A methionine on one of the target's helices lies where two helices of the binder converge, surrounded by greasy side chains and with charged ones close by. The target is an HTH MarR-type domain-containing protein from Christensenella, possibly just one domain of it, and the binder is a three-helix miniprotein of 71 residues. All structures and outcomes here are model predictions, so experiments might show something different.

Target sequence: MTGYDEKHLRPLLYLSRKLKKLYGKKCAEAGSAFGLAQCEMDVLLFLANNRGFDTAMDVVKYRSVSKALVSKAVESLAARGYLRTHTDPGDRRYTHLVLTDEAAPAVRALQGAQAAFVEILKNETTPEERAVMAAVLGRLCQKFEND

Starting binder: PFFDDDLSPDEKFSKAVKDILESSLSFTLIALLLYPSKKAVKSGAKSEEEKEKVIDKAVDFVVSVLEIINQ

Folding the sequences together gives this model.
């Protein structure tokens, strides 16, 4: 038994659900003009924000989204002209994804939604609280380095 | 490398949230960082030693909860 006091779990889970709903609402508002589904938005943002990680498997791995959902989103985005795909010349198991210029307005809108979410969090916290949060995250990263 | 410590607290916060949103990590992690951080500030720790102990306790809390929810 971890000794964890269960009285903290319910408020944390409630906060987590509220944050997910808020972020999803911001992304849906930004993506509605483009007719994008959630996984399509996730793929676009992943590729735009994570240089060096450009395969369909990278999206599956780092976003923890099913391979089937990612494959369907990639097909839809390619049909829209928002990305192109090509097979890795050295390993045919990997498909590389490249954002096109046509995706830029959608990517900018979605990145704006991410920025709006961050600003809401800033408005709900003090500078001292945010500094502690950064310190805690930094120690977690050090504790689990290379994990 | 070492100059990441030159970021202001607000820049570190924004980067941390953006990194979580760009990763496979859940909104539970964002909540886990917010909740104990607010409690840590309310503790009123003044000395650097007290602040370090409060941050260590916050880290232990987050690790404990992550172990529970990842089962």
């Amino acid at each position: 038994m971890t000794g964890y006091d269960e009285k903290h779990l319910r408020p944390l889970l409630y906060l987590s659900r509220k944050l997910k709903k808020l972020y999803g609402k911001k992304c849906a508002e930004a993506g509605s003009a483009f007719g994008l589904a959630q996984c399509e938005m996730d793929v676009l943002l992943f590729l735009a924000n994570n240089r060096g990680f450009d395969t369909a498997m990278d999206v599956v791995k780092y976003r923890s989204v099913s391979k089937a959902l990612v494959s369907k989103a990639v097909e839809s985005l390619a049909a829209r002209g928002y990305l192109r795909t090509h097979t890795d010349p050295g390993d045919r198991r990997y498909t590389h994804l490249v954002l096109t210029d046509e995706a830029a307005p959608a990517v900018r809108a979605l990145q704006g939604a991410q920025a709006a979410f961050v600003e809401i969090l800033k408005n709900e916290t003090t500078p001292e609280e945010r500094a502690v949060m950064a310190a805690v995250l930094g120690r977690l990263c050090q504790k689990f380095e290379n994990d | 490398p070492f100059f990441d410590d030159d970021l202001s607290p607000d820049e570190k916060f924004s980067k941390a949230v953006k990194d979580i949103l760009e990763s496979s990590l859940s909104f539970t992690l964002i909540a886990l960082l917010l909740y104990p951080s607010k409690k840590a500030v309310k503790s009123g720790a003044k000395s650097e030693e007290e602040k370090e102990k409060v941050i260590d306790k916050a880290v232990d809390f987050v690790v404990s909860v992550l172990e529970i929810i990842n089962q």

That methionine is the target's Met133. Each mutant alters the binder and is compared with the working design, meaning the best so far.

Suppose p.Leu21Gln/p.Ser37Asp were present. Leu21, in the first helix, rests against the target's Tyr23 and Phe117, and its backbone hydrogen-bonds to Arg63. Ser37, in the second, lies against Val132 and Met133 and hydrogen-bonds to the latter's backbone. Would predicted binding be poorer? Yes, much poorer, and no reliable bound arrangement emerges. Both mutations bring more polar groups to greasy surfaces, a plausible cost, but we cannot divide the blame.

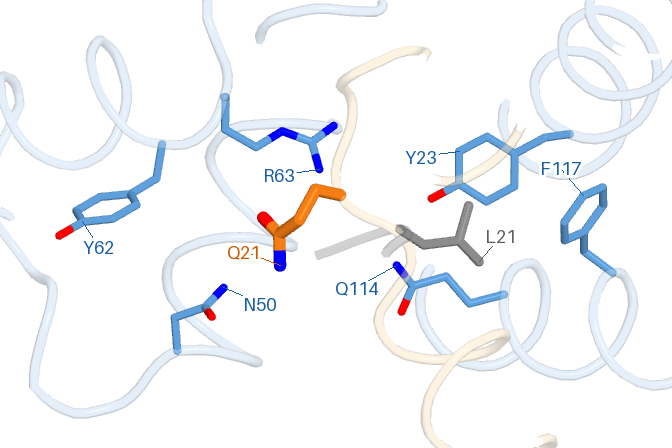
Here p.Leu21Gln is laid onto the earlier design's pose near Tyr23, Arg63 and Phe117, with the old side chain gray, the new one orange and target residues blue. Each close-up shows one of several predicted models, with close polar atoms joined by dashes; the description keeps to bonds found in a majority of the models.

Ile30, in the second helix, leans on the target's Leu19. Can anyone tell me whether p.Ile30Thr is expected to keep, gain or lose binding? It is likely to lose binding, and its placement becomes uncertain. Threonine keeps the branched shape but is smaller and carries a hydroxyl, probably a poor partner for leucine.

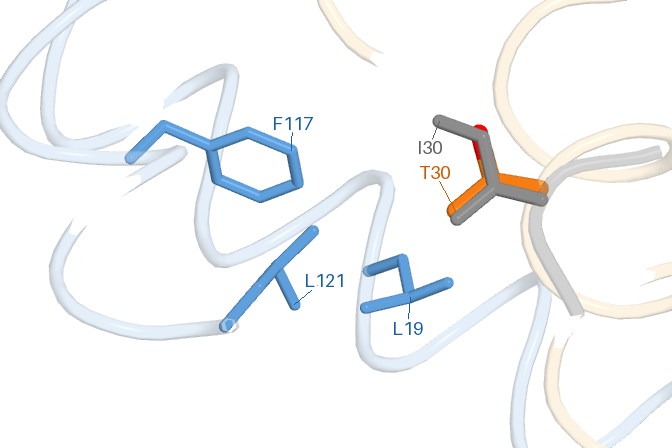
The p.Ile30Thr site is shown with the target's Leu19, Phe117 and Leu121.

Now p.Phe27Tyr/p.Val41Gln, both in the second helix, where Phe27 nestles among the target's Leu19, Lys20 and Tyr23, and Val41 meets Glu128 and Glu129: good idea or bad for binding? Bad, by the prediction; binding drops and the complex is poorly defined. The added hydroxyl may lack a partner, or glutamine may fit less well than valine. The pair cannot tell us which.

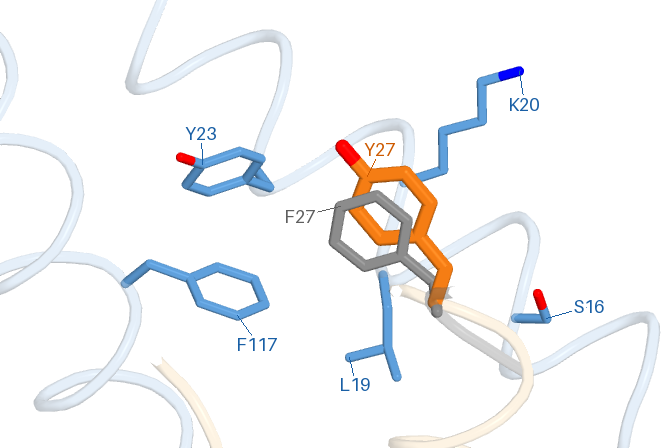
The p.Phe27Tyr mutation appears beside the target's Leu19, Lys20 and Tyr23.

Thr28, also in the second helix, hydrogen-bonds to the target's Ser16 through backbone and side chain. Hypothetically, would p.Thr28Asn make binding worse or better? Neither, as modelled. Asparagine makes the same kinds of bond to Ser16, so one small polar residue apparently stands in for another. We keep threonine.

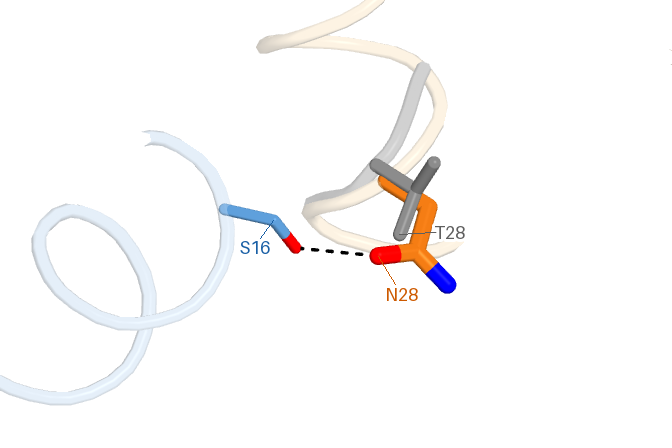
This view shows p.Thr28Asn and the target's Ser16.

Suppose we introduce p.Leu33Ile/p.Ile55Phe. Leu33, in the second helix, fits against the target's Met133, Val136 and Leu137, while Ile55, in the third, touches Ala135 and Arg139. Do we get a poorer binder? Yes, a far poorer one is predicted, with no trustworthy pose. All these side chains are hydrophobic, so shape is the likelier problem: isoleucine branches closer to the backbone than leucine, and phenylalanine adds bulk. Either could be responsible.

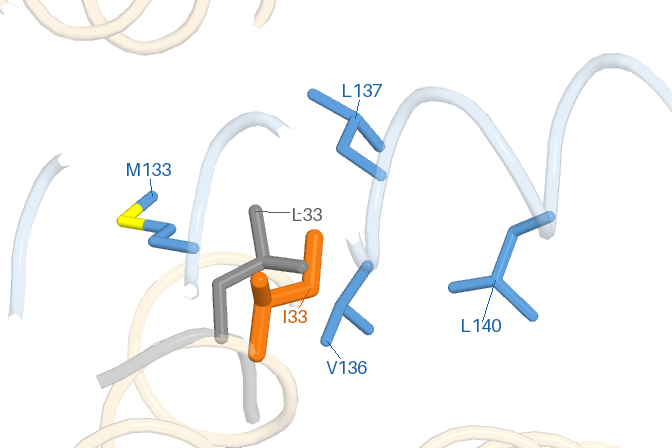
The p.Leu33Ile site is drawn with the target's Met133, Val136, Leu137 and Leu140.

Phe13, in the first helix, sits among the target's Leu121, Lys122, Arg130 and Met133. Would you expect p.Phe13Trp to keep, gain or lose binding? It is likely to gain, and it becomes the working design. Tryptophan reaches the same residues, and its larger ring system probably covers more of their nonpolar surface, including the carbon stems of lysine and arginine. The gain comes even though the binder's Ser14 loses its hydrogen bond to Lys122 and its Val17 lets go of Phe117 and Leu121.

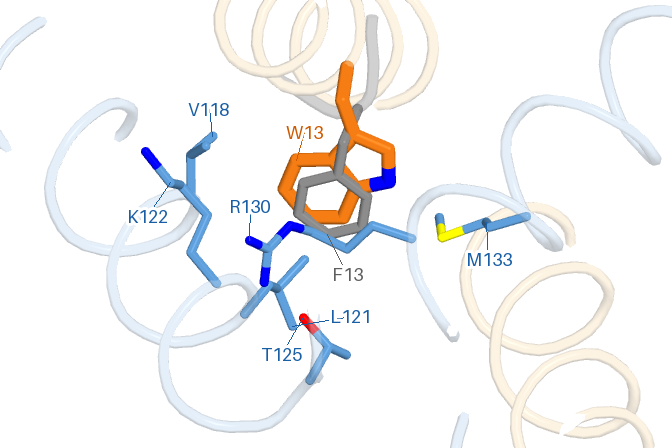
The p.Phe13Trp mutation is seen among the target's Leu121, Lys122, Arg130 and Met133.

What about p.Leu33Phe, replacing the leucine that meets the target's Met133, Val136 and Leu137: good idea or bad? A very bad one for computed affinity, and the binder can no longer be placed with confidence. This time position 33 changes alone. It seems to need leucine's particular shape, which fits the earlier isoleucine mutant too, though that one carried a second mutation.

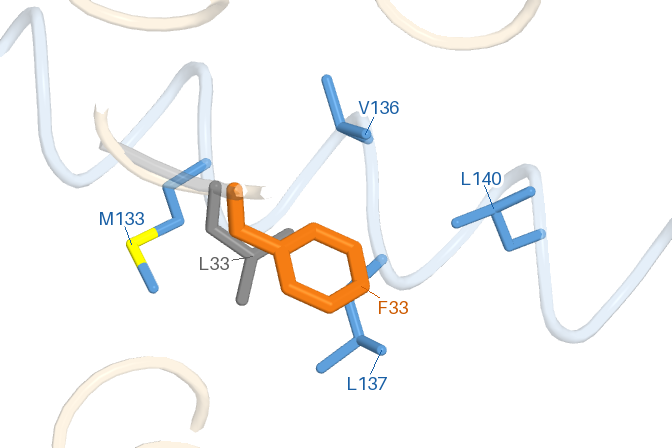
Here p.Leu33Phe is shown with the target's Met133, Val136, Leu137 and Leu140.

Ser26, in the loop before the second helix, has no lasting contact with the target. Would p.Ser26Arg make binding worse or better? Much better, the prediction says, and we carry it forward. The new arginine lies against the target's Arg63, while the binder's Leu21 loses its backbone hydrogen bond to that residue. Like charges ordinarily repel, but arginines can stack their flat ends, and a long side chain adds contact where serine offered none. That may help, though the contacts hardly explain so large a gain.

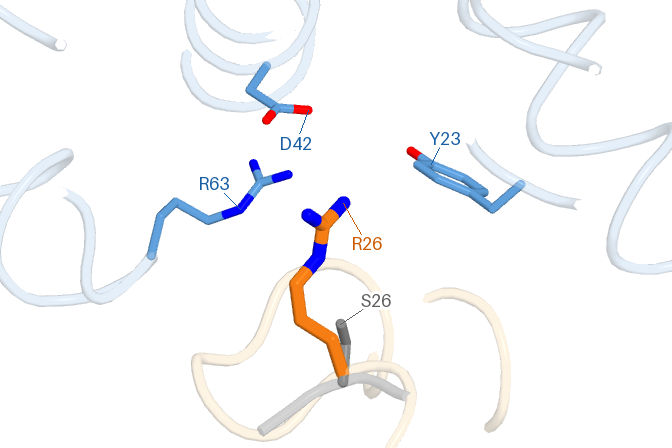
The p.Ser26Arg site appears with the target's Tyr23, Asp42 and Arg63.

Suppose p.Val59Arg replaced the third-helix valine that touches the target's Val136 and Arg139. Would the binder be poorer? Yes, predicted binding weakens. Arginine trades those partners for Leu140, and elsewhere the binder loses the salt bridge from Asp10 to Lys122 and the contact from Val63 to Lys143. A long, positive side chain probably suits the space beside Arg139 less well than compact valine.

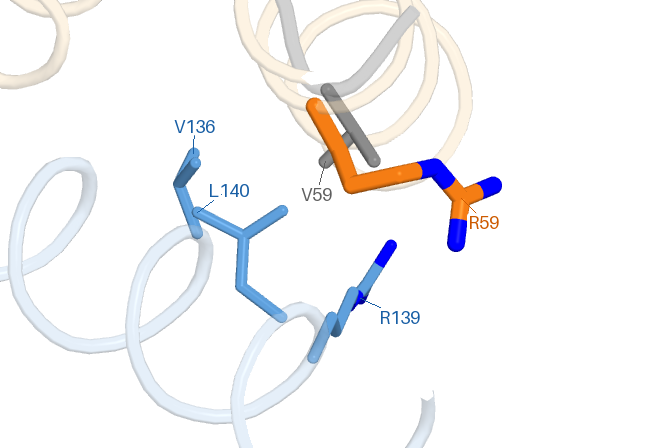
This close-up places p.Val59Arg beside the target's Val136, Arg139 and Leu140.

Our Trp13 lies against the target's Leu121, Lys122, Arg130 and Met133. Should p.Trp13Tyr keep, gain or lose binding? It is expected to lose a great deal, and no dependable pose is found. Since phenylalanine gave a defined complex here, smaller size is unlikely to be the whole story. Tyrosine's hydroxyl may point into surroundings that cannot satisfy it.

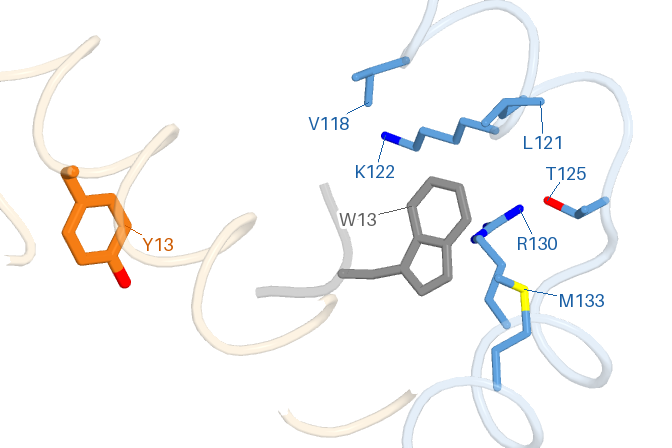
Here p.Trp13Tyr is laid onto the earlier design's pose among the target's Leu121, Lys122, Arg130 and Met133.

Leu66, late in the third helix, only grazes the target's Phe144. Is p.Leu66Lys a good idea or a bad one? Bad; modelled binding falls sharply. Yet lysine makes fuller contact with Phe144, so the contacts do not explain the loss. Perhaps leucine's greasy side chain helps hold the binder's own fold together.

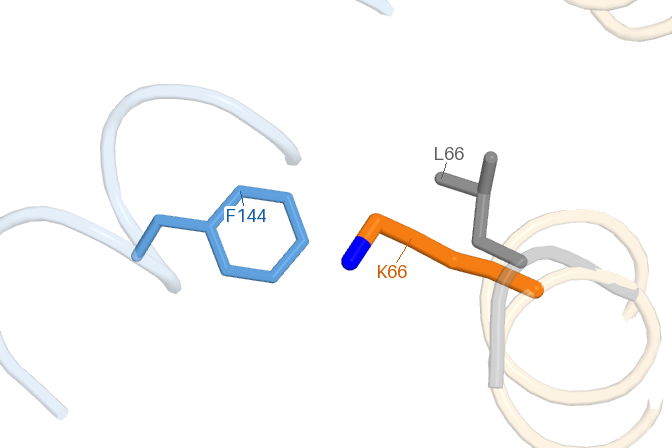
The p.Leu66Lys mutation is drawn with the target's Phe144.

Val62, in the same helix, rests on the target's Leu140. Hypothetically, is p.Val62Met worse or better for binding? Worse, in the prediction. Methionine keeps Leu140 and also reaches Val136, but touching more is not necessarily fitting better. The longer, more flexible chain may crowd its neighbours or cost more to hold still.

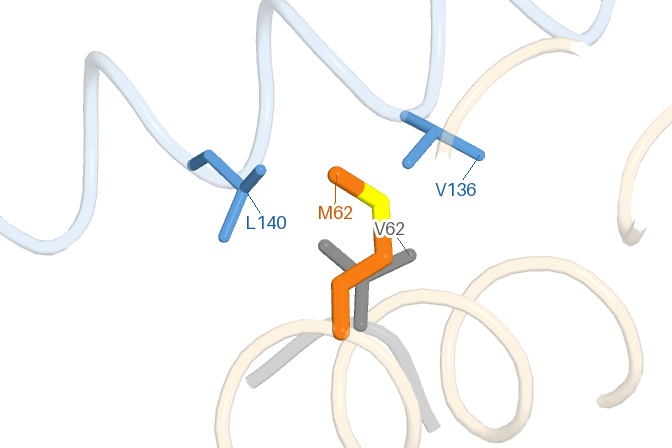
The p.Val62Met site is shown next to the target's Val136 and Leu140.

Suppose we make p.Ser23Val, at a loop serine that just brushes the target's Tyr62. Would binding suffer? Yes, it is predicted to suffer greatly, and the binding geometry becomes uncertain. So light a contact cannot readily account for this. Branched valine may resist a backbone shape the loop needs.

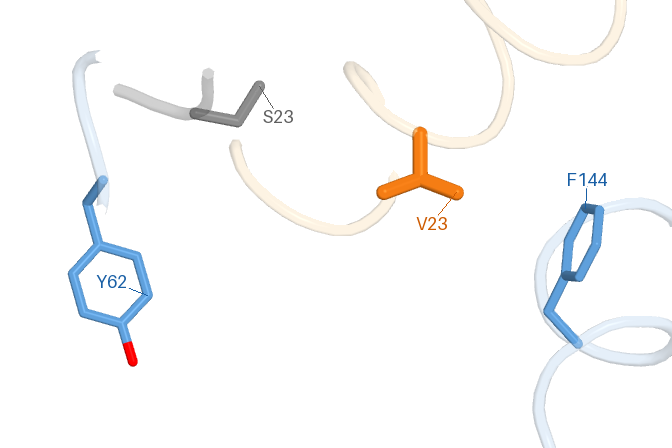
Here p.Ser23Val is laid onto the earlier design's pose, with the target's Tyr62 and Phe144.

Return to Leu66 and its glancing contact with the target's Phe144. Is p.Leu66Gln expected to keep, gain or lose binding? It is likely to lose, though less severely than the lysine mutant. Glutamine makes no persistent contact with the target. With both a charged and a neutral polar replacement faring worse, hydrophobic character seems to matter here.

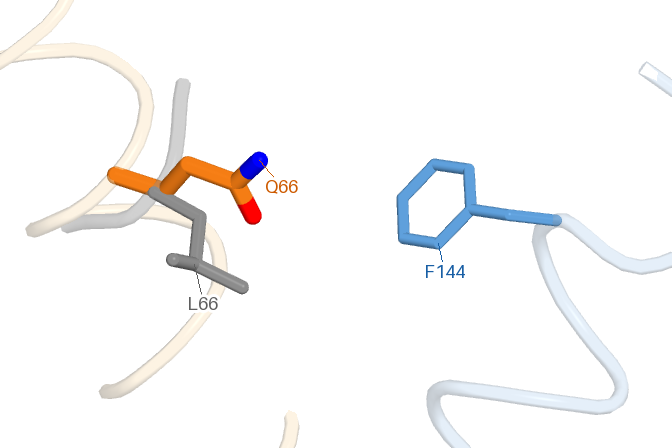
This view shows p.Leu66Gln and the target's Phe144.

Consider p.Glu22Gln/p.Ser24Lys. Glu22, ending the first helix, now hydrogen-bonds to the target's Asn49, Asn50 and Gln114 and forms a salt bridge with Arg63, while Ser24, in the loop, skims Tyr62 and Ser64. Good idea or bad? Good; predicted affinity rises, and both mutations join the working design. Gln22 gives up those polar links but stays against Asn49, and its backbone hydrogen-bonds to Arg63. Lys24 lightly touches Lys61 and Tyr62, and the binder's Leu34 loses contact with Leu15. These contacts offer no clear explanation, and neither mutation can claim the credit alone.

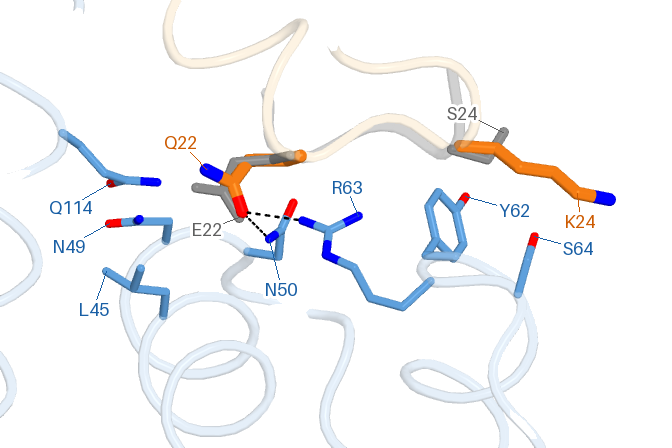
The p.Glu22Gln/p.Ser24Lys pair appears with the target's Asn49, Asn50, Tyr62, Arg63, Ser64 and Gln114.

Val63, in the third helix, leans on the target's Lys143. Would p.Val63Ala make binding worse or better? Neither, as computed. Alanine makes only faint contact with Leu140 and Lys143, and the binder's Val65 loses touch with Leu12, so these contacts at the rim seem to contribute little. Valine stays.

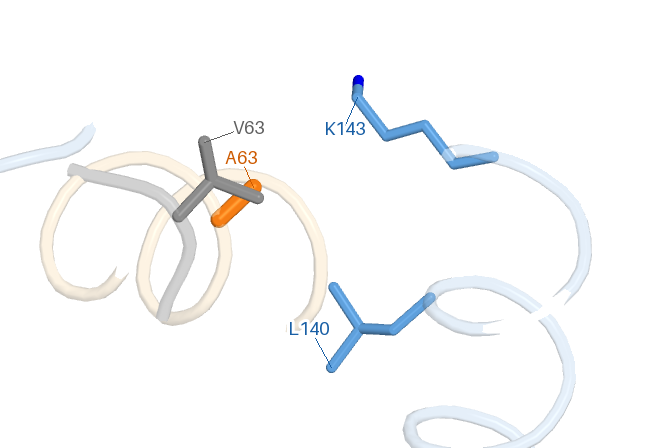
The p.Val63Ala site is drawn with the target's Leu140 and Lys143.

Suppose p.Val59Arg were made in the present working design, where valine still meets the target's Val136 and Arg139. Would it be a poorer binder? Yes, again the prediction is poorer. Arginine once more exchanges those contacts for Leu140. The same result in both backgrounds suggests a local mismatch of size or charge.

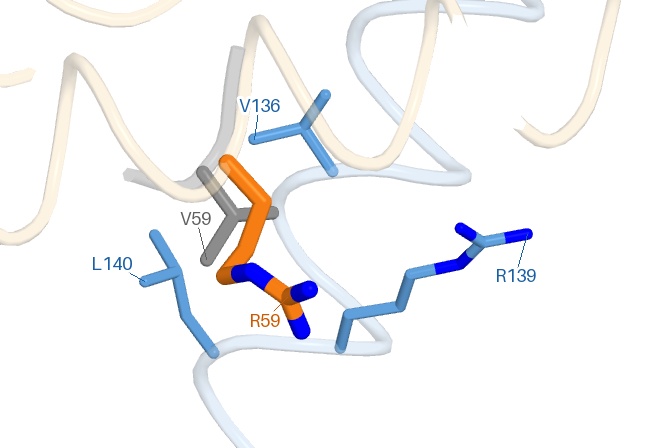
Here p.Val59Arg is seen with the target's Val136, Arg139 and Leu140.

Lys18, in the first helix, lies against the target's Val118. Do you expect p.Lys18Ile to keep, gain or lose binding? It is likely to keep it. Isoleucine touches the same valine, presumably doing what lysine's carbon stem did. The binder's Lys24 gains a backbone hydrogen bond with Tyr62 and its Leu34 regains Leu15, but its Arg26 loses a hydrogen bond to the target's Tyr23. With no clear advantage, we keep lysine.

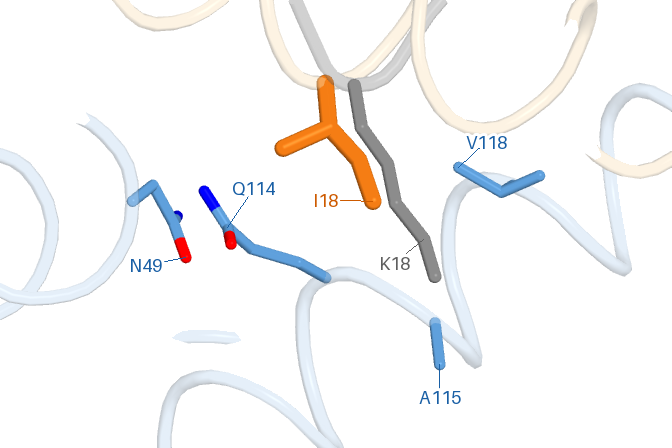
The p.Lys18Ile mutation is shown with the target's Asn49, Gln114, Ala115 and Val118.

The best design overall therefore carries p.Phe13Trp/p.Glu22Gln/p.Ser24Lys/p.Ser26Arg. It is predicted to bind far better than the starting binder, with a confidently modelled interface.

Final binder: PFFDDDLSPDEKWSKAVKDILQSKLRFTLIALLLYPSKKAVKSGAKSEEEKEKVIDKAVDFVVSVLEIINQ

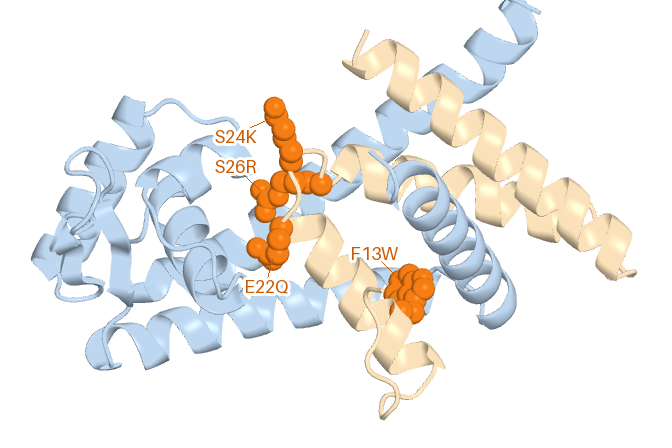
The whole final complex shows the target in pale blue, the binder in pale orange and the side chains that differ from the start as orange spheres.

So what does this target want from a binder? The predictions favor a closely fitted hydrophobic centre: tryptophan at binder position 13 against the target's Leu121 and Met133, leucine at 33 against Met133, Val136 and Leu137, and isoleucine at 30 against Leu19. They favor compact valines at 59 and 62, leucine at 66 and serine at 23. The binder's Leu21, Phe27 and Ser37 also sit in the interface, though they were changed only alongside other residues.

Around that centre, the predictions favor arginine at 26, reaching the target's Tyr23 and Arg63, and Gln22 with Lys24 as a pair. The modelled interface also retains salt bridges, untested by mutation, from the binder's Asp10 to Arg130, Lys38 to Glu129, and Glu52 and Asp56 to Arg139. Positions 18, 28 and 63 tolerate the replacements tried. What the predictions argue against is tyrosine at 13, valine at 23, polar residues at 30 or 66, phenylalanine at 33, and long side chains at 59 or 62, even when they reach new neighbours on the target.